User: The target is the coenzyme PQQ biosynthesis protein PqqD from Kitasatospora.

Target sequence: MGGAWGTADGPWVGRGSPAHPIGWRLRTGVRLTEDGACDPPVLLHPEGVLLLNERSAAVLRLCDGSRGAGAITAALSAEFAEVAAEQVLAFLAGIAEQGLIEGVCLGERGGG

Starting minibinder: PDSERLIRILRIIRKILRGNRKLYEARRNGPFQGIIEIRFRNEGGRKRVIIRVLDDTEETRIFLKALRRLARALPQ

The predicted pose of the binder on its target:
């Protein structure tokens, strides 16, 4: 069972030191689709589909490489009640473990 | 192809959500997590669709039962 190998070299690609803040983005080949008001938000990837609720889709909508978990949490708190940072972090970690998002170093990508 | 089966499953999901306000509201207001995972597997040359519930609530159990009932009519 390969899903629990939990090493430092897992799907967490953008692991940085404390001096290198992490922004989250969808990996290549992964797409969030929300066509139509009644369509379920889904995360499409080469091995399948993850059906999302609206709060989880809102997290992934913000994963464009420019935001770390703190910025994502702040943006969600403007739209949703009772957003807990640890829940957002746990969700991001779980999605990253599935290989669907990746962390990128914000300061090193030419942000400044 | 797997894409055609996935599209049919997603269409069924939409139909179920449209017909059931309780499930629609659960989809809107649930925790931060995925609720159902659908994977395509190739096992011994046979293609399979595996459906797993990630958010185990009464609403998702009802949704999954409806999905599995309708999915049994899908061609393989």
């Amino acid at each position: 069972m390969g899903g629990a190998w939990g090493t430092a070299d897992g799907p967490w690609v953008g692991r940085g030191s404390p001096a290198h803040p992490i922004g989250w983005r969808l990996r290549t080949g992964v797409r969030l689709t929300e066509d139509g008001a009644c369509d379920p938000p889904v995360l499409l990837h080469p091995e399948g589909v993850l059906l999302l609720n609206e709060r989880s889709a809102a997290v992934l909508r913000l994963c464009d490489g420019s935001r770390g978990a703190g910025a994502i949490t702040a943006a969600l708190s403007a739209e949703f009640a009772e957003v807990a940072a640890e829940q957002v972090l746990a969700f991001l970690a779980g999605i990253a473990e599935q290989g669907l998002i990746e962390g990128v170093c914000l300061g090193e990508r030419g942000g400044g | 192809p797997d894409s055609e089966r996935l599209i049919r499953i997603l269409r069924i999901i939409r139909k179920i959500l449209r017909g059931n306000r309780k499930l629609y509201e659960a989809r809107r207001n649930g925790p931060f997590q995925g609720i159902i995972e659908i994977r395509f597997r190739n096992e011994g040359g046979r293609k399979r669709v595996i459906i797993r519930v990630l958010d185990d609530t009464e609403e998702t159990r009802i949704f999954l039962k409806a999905l599995r009932r309708l999915a049994r009519a899908l061609p393989q």

Reply: Every structure and effect on binding here is a computational judgment from a modelled interface, not a measurement.

User: Binder Gly34 only grazes target Leu50, Leu51, Leu52, Ser56 and Phe91. Would mutating glycine 34 to proline make the complex more or less stable?

Reply: More stable, by prediction, so this variant becomes the incumbent. Pro34 settles against target Leu50, Leu52 and Phe91. Its ring probably supplies nonpolar surface that glycine lacks.

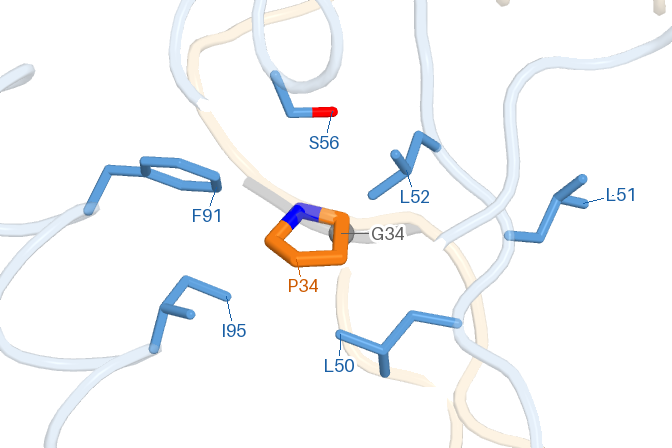
Glycine 34 to proline beside target Leu50, Leu52 and Phe91, with the old side chain gray, the new orange and target residues blue. Each close-up shows one of several predicted models, with close polar atoms joined by dashes; the description keeps to bonds found in a majority of the models.

User: Binder Arg27 lies against target Pro40, Pro41 and Asn53, with a backbone hydrogen bond to Glu54. Binder Phe40 touches target Gly48 and bonds to the Glu47 backbone. Does arginine 27 to serine with phenylalanine 40 to arginine give a stronger or weaker binder?

Reply: A weaker one, as modelled. Ser27 keeps only target Asn53, and Arg40 keeps its backbone bond but leaves Gly48. Either loss could be responsible.

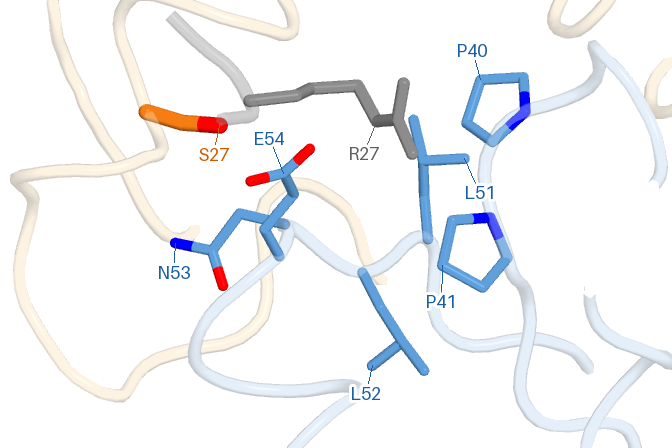
Arginine 27 to serine near target Pro40, Pro41, Asn53 and Glu54.

User: Binder Phe32 sits among target Arg55, Val59, Leu76, Val83, Gln87 and Val88. Is phenylalanine 32 to leucine affinity-enhancing, reducing or neutral?

Reply: Neutral in the prediction, so the incumbent stays. Leu32 gives up target Leu76 and Val83 but reaches Ser56 and Phe91. This largely hydrophobic pocket apparently does not require an aromatic ring.

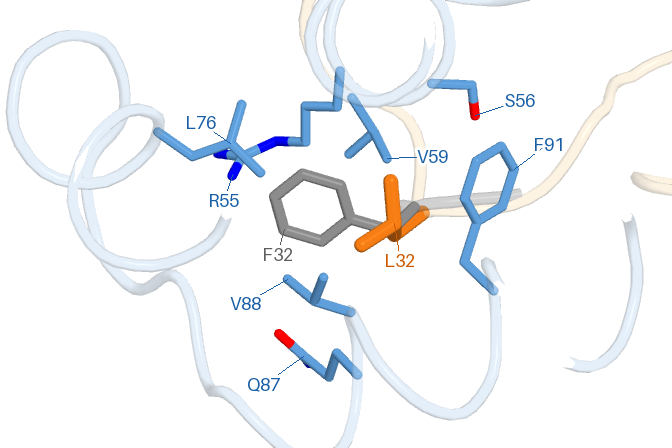
Phenylalanine 32 to leucine among target Arg55, Val59, Leu76, Val88 and Phe91.

User: In the binder's first helix, Ile7 has no lasting hold on the target, and Arg14 forms a salt bridge with target Asp39. Will isoleucine 7 to leucine with arginine 14 to tryptophan bind worse?

Reply: No, it is predicted to bind better, and both mutations carry forward. Leu7 meets target Thr33, Pro40 and Leu44, while Trp14 covers Asp39, Pro40 and Pro41. Binder Glu4 and Arg11 gain salt bridges to target Arg31 and Asp39, respectively. Aromatic rings stack well on prolines, though either mutation could explain the gain.

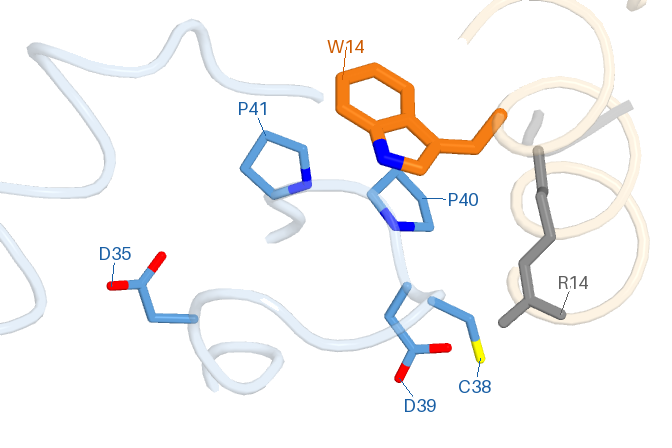
Arginine 14 to tryptophan beside target Asp39, Pro40 and Pro41.

User: Ile36, in the binder's first strand, holds target Leu51 through both packing and a backbone hydrogen bond. What would isoleucine 36 to alanine do to the complex's stability?

Reply: The computed complex is less stable. Ala36 retains the backbone bond but loses the packing, suggesting that strand pairing here benefits from a side chain that fits against target Leu51.

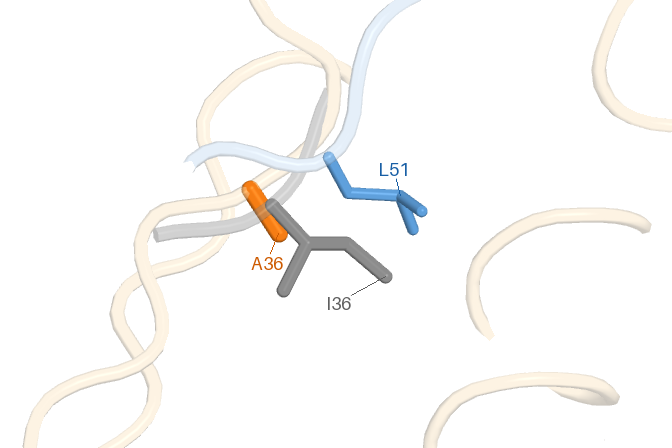
Isoleucine 36 to alanine next to target Leu51.

User: Binder Ile38 bonds to the backbone of target Val49, while binder Val53 makes no persistent contact. Is isoleucine 38 to valine with valine 53 to proline stronger or weaker than the incumbent?

Reply: Neither; predicted binding is equivalent, and the pair is not kept. Val38 preserves the bond and nestles against target Val49, while Pro53 stays off the interface. The strand pairing survives, which may explain the tolerance.

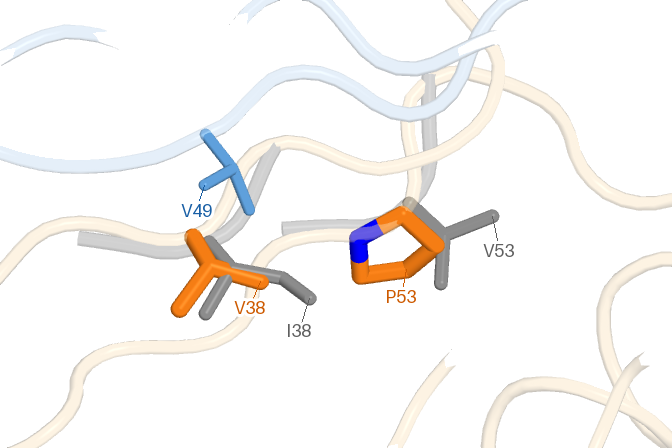
Isoleucine 38 to valine and valine 53 to proline, shown with target Val49.

User: Binder Trp14 covers target Asp39, Pro40 and Pro41, Phe32 fills the pocket around target Val59, and Phe40 leans on target Glu47 and Gly48. How would you categorise tryptophan 14 to arginine, phenylalanine 32 to threonine and phenylalanine 40 to glutamine together?

Reply: Strongly affinity-reducing, as computed. Arg14 merely brushes target Asp35. Thr32 hydrogen-bonds to Gln87 and touches Phe91 but vacates most of the pocket, and Gln40 retains only its backbone bond. Lost nonpolar packing is the likely cause, with no single mutation to blame.

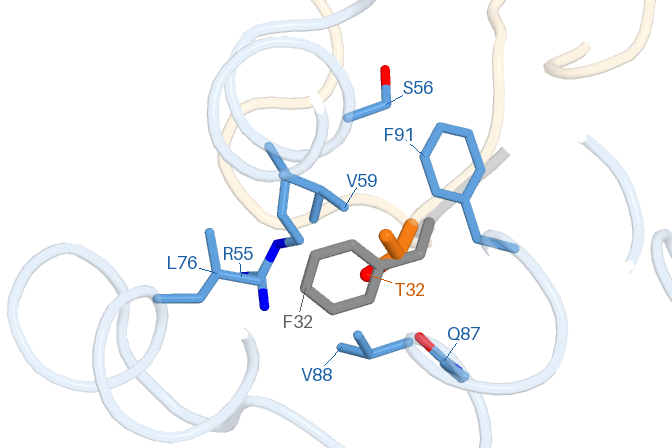
Phenylalanine 32 to threonine among target Val59, Gln87, Val88 and Phe91.

User: Binder Arg27, Gly30 and Gln33 make hydrogen bonds involving backbone atoms with target Glu54, Arg55 and Ser56, respectively. Does binding worsen with arginine 27 to leucine, glycine 30 to arginine and glutamine 33 to histidine?

Reply: Yes, it is predicted to be far worse. The binder cannot be placed reliably, so no contacts explain the result. Replacing glycine might strain the loop, but that is conjecture.

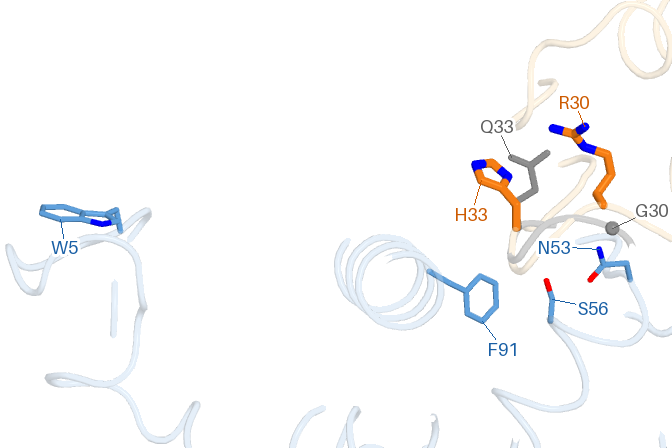
Glutamine 33 to histidine and glycine 30 to arginine near target Trp5, Asn53, Ser56 and Phe91.

User: Binder Leu54, in a loop, rests on target Trp5. Would leucine 54 to lysine leave the complex more or less stable?

Reply: Less stable, in the model. Lys54 finds no regular partner on the target. Leucine probably suits the tryptophan ring better than a flexible, charged chain does.

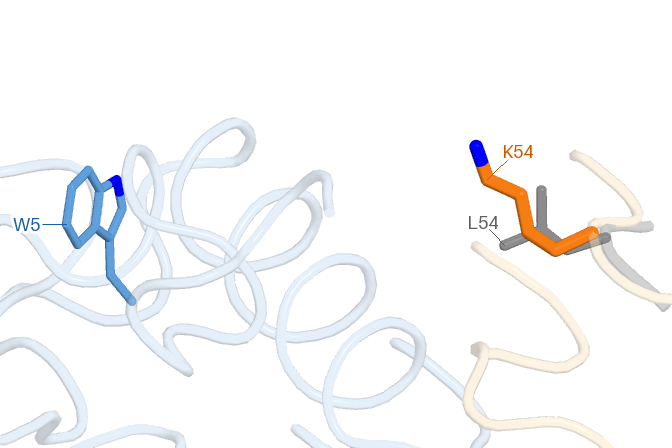
Leucine 54 to lysine beside target Trp5.

User: In the incumbent, Pro34 contacts target Trp5, Leu50, Leu52 and Phe91. Does proline 34 to valine make a stronger or weaker binder?

Reply: Neither; the two are expected to bind about equally, and proline stays. Val34 packs only against target Leu50, so the contacts do not fully explain the tie. A small nonpolar side chain may be enough.

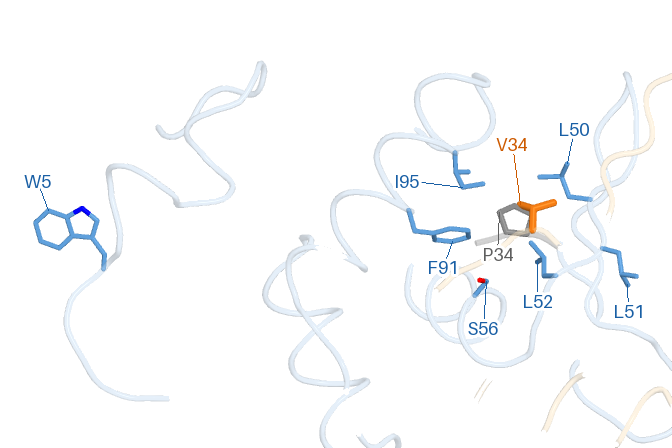
Proline 34 to valine near target Trp5, Leu50, Leu52 and Phe91.

User: Binder Ile36 still lies against target Leu51 and bonds to its backbone. Which affinity category fits isoleucine 36 to tyrosine?

Reply: Affinity-reducing, by a large predicted margin. No trustworthy bound arrangement emerges, so there are no new contacts to read. Considered alongside alanine, this suggests a snug site where tyrosine is too bulky and alanine too small.

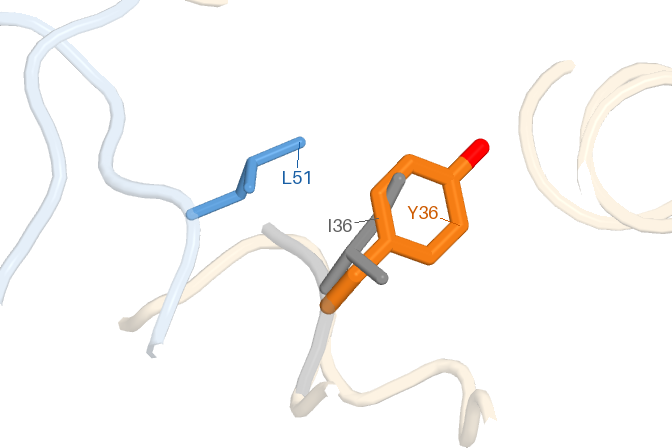
Isoleucine 36 to tyrosine next to target Leu51.

User: Binder Pro34 remains against target Trp5, Leu50, Leu52 and Phe91. Is the proline 34 to serine variant going to bind worse?

Reply: Yes, worse by prediction. Ser34 only skims the patch, and binder Arg28 loses its salt bridge to target Glu54. With proline and valine both outdoing serine, nonpolar character seems to be what counts.

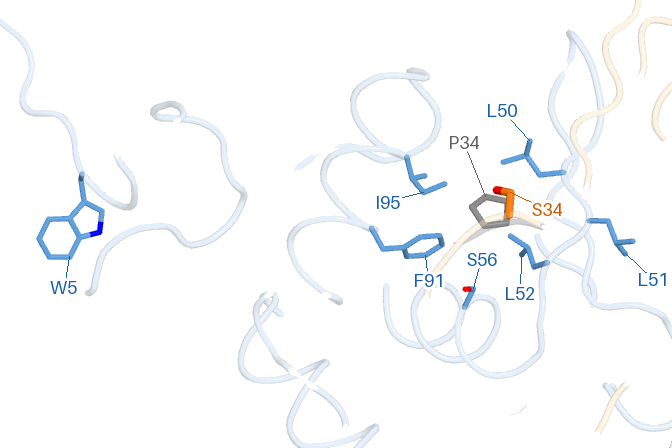
Proline 34 to serine near target Leu50, Leu52, Phe91 and Ile95.

User: Binder Ile13 has no consistent contact, Phe32 occupies the target's Val59 pocket, and Arg39 forms a salt bridge with target Glu47. Would isoleucine 13 to valine, phenylalanine 32 to leucine and arginine 39 to glutamine raise or lower stability?

Reply: They raise the predicted stability, making this the new incumbent. Val13 stays clear of the target, Leu32 again trades target Leu76 and Val83 for Ser56, and Gln39 only grazes Glu47 and Gly48. The contacts do not explain the gain. Leu32 alone was neutral earlier, so the other mutations or the combination may matter.

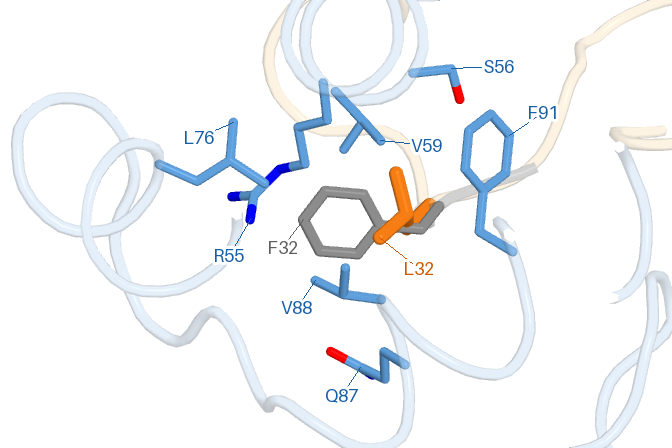
Phenylalanine 32 to leucine among target Ser56, Val59, Leu76, Val88 and Phe91.

User: Binder Trp14 now lies on target Pro40 and Pro41, Gln33 hydrogen-bonds to target Ser56, and Ile36 holds target Leu51. Is a variant with tryptophan 14 to lysine, glutamine 33 to glutamate and isoleucine 36 to alanine stronger or weaker?

Reply: Much weaker, as modelled, and the binder shifts position. Lys14 forms salt bridges with target Asp35 and Asp39, Glu33 hydrogen-bonds to Asn53 and Ser56, and Ala36 keeps only its backbone bond. The added polar contacts apparently cannot repay the lost packing.

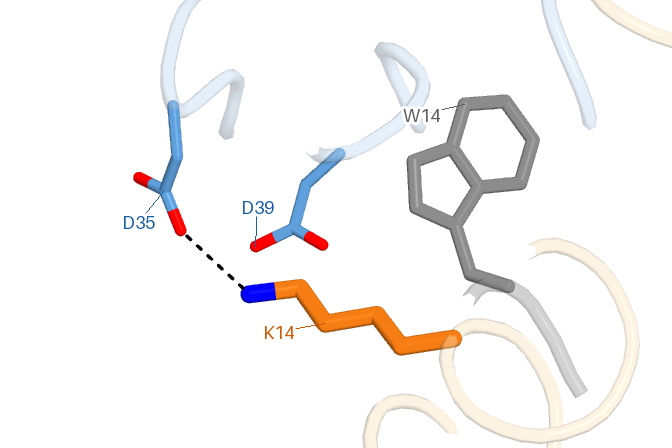
Tryptophan 14 to lysine near target Asp35 and Asp39, with the old binder overlaid on the new pose.

User: How would you classify tryptophan 14 to lysine alone, starting from the same contacts with target Pro40 and Pro41?

Reply: Strongly affinity-reducing in the prediction. Lys14 just brushes target Thr33, Asp35 and Pro40. Binder Leu7 comes away from target Thr33 and Pro40, and binder Glu4 loses its salt bridge. This isolates position 14 and suggests that tryptophan anchors the helix.

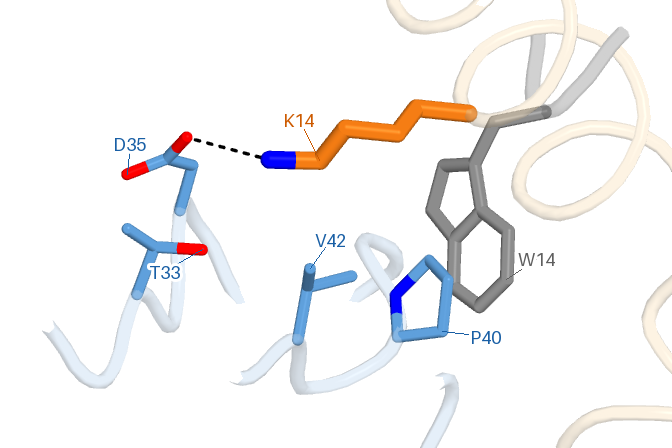
Tryptophan 14 to lysine near target Thr33, Asp35, Pro40 and Val42, with the old binder overlaid on the new pose.

User: Binder Gly19 sits in a loop without stable target contacts, while Phe40 lies along target Glu47 and Gly48. Will glycine 19 to glutamate with phenylalanine 40 to leucine bind worse?

Reply: Yes, computed binding is far worse. Glu19 stays off the target, and Leu40 keeps target Glu47 but loses Gly48. A flat ring may cover that glycine better, or the binder's loop may need its own glycine; this variant cannot separate the two.

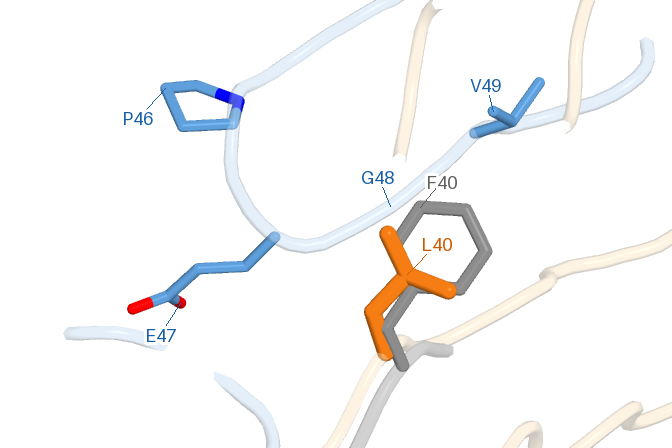
Phenylalanine 40 to leucine beside target Pro46, Glu47, Gly48 and Val49.

User: Binder Arg27 bonds to the backbone of target Glu54, Ile35 contacts target Leu51, Leu52 and Asn53, and Phe40 covers target Glu47 and Gly48. Would arginine 27 to valine, isoleucine 35 to valine and phenylalanine 40 to leucine give a more or less stable complex?

Reply: A less stable one, by prediction, with the binder repositioned. Val35 preserves its contacts, but Val27 loses its bond and scarcely reaches target Asn53, and Leu40 keeps only its backbone bond. Positions 27 and 40 are the likelier causes, though neither is isolated.

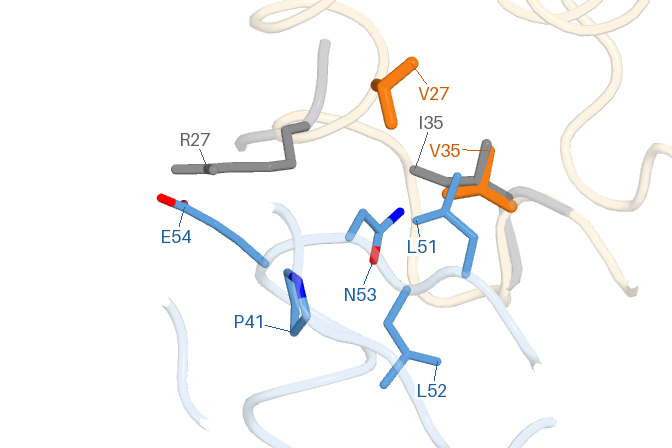
Isoleucine 35 to valine and arginine 27 to valine near target Leu51, Leu52, Asn53 and Glu54.

User: Which design comes out best, and what does this target want?

Reply: The incumbent carrying Leu7, Val13, Trp14, Leu32, Pro34 and Gln39, which is predicted to bind far better than the start.

Final sequence: PDSERLLRILRIVWKILRGNRKLYEARRNGPLQPIIEIQFRNEGGRKRVIIRVLDDTEETRIFLKALRRLARALPQ

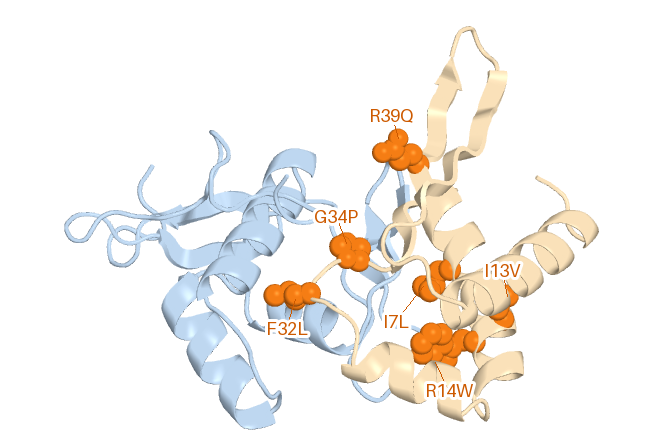
The final complex, with the target pale blue, the binder pale orange and side chains that differ from the start as orange spheres.

The predictions favor a binder strand paired with the target's backbone at Glu47, Val49 and Leu51, flanked by well-fitted nonpolar side chains. On the binder, they favor tryptophan at 14 over the target's prolines, leucine or phenylalanine at 32 in the Val59 pocket, proline or valine at 34 against target Leu50, isoleucine at 36 against target Leu51, and leucine at 54. Leu7, Arg27 and Phe40 also look worth keeping, though they were only changed alongside other positions.

The predictions disfavor lysine at binder positions 14 or 54, serine at 34, and alanine or tyrosine at 36. More broadly, they argue against trading nonpolar packing for charge, even where acidic target residues offer salt bridges.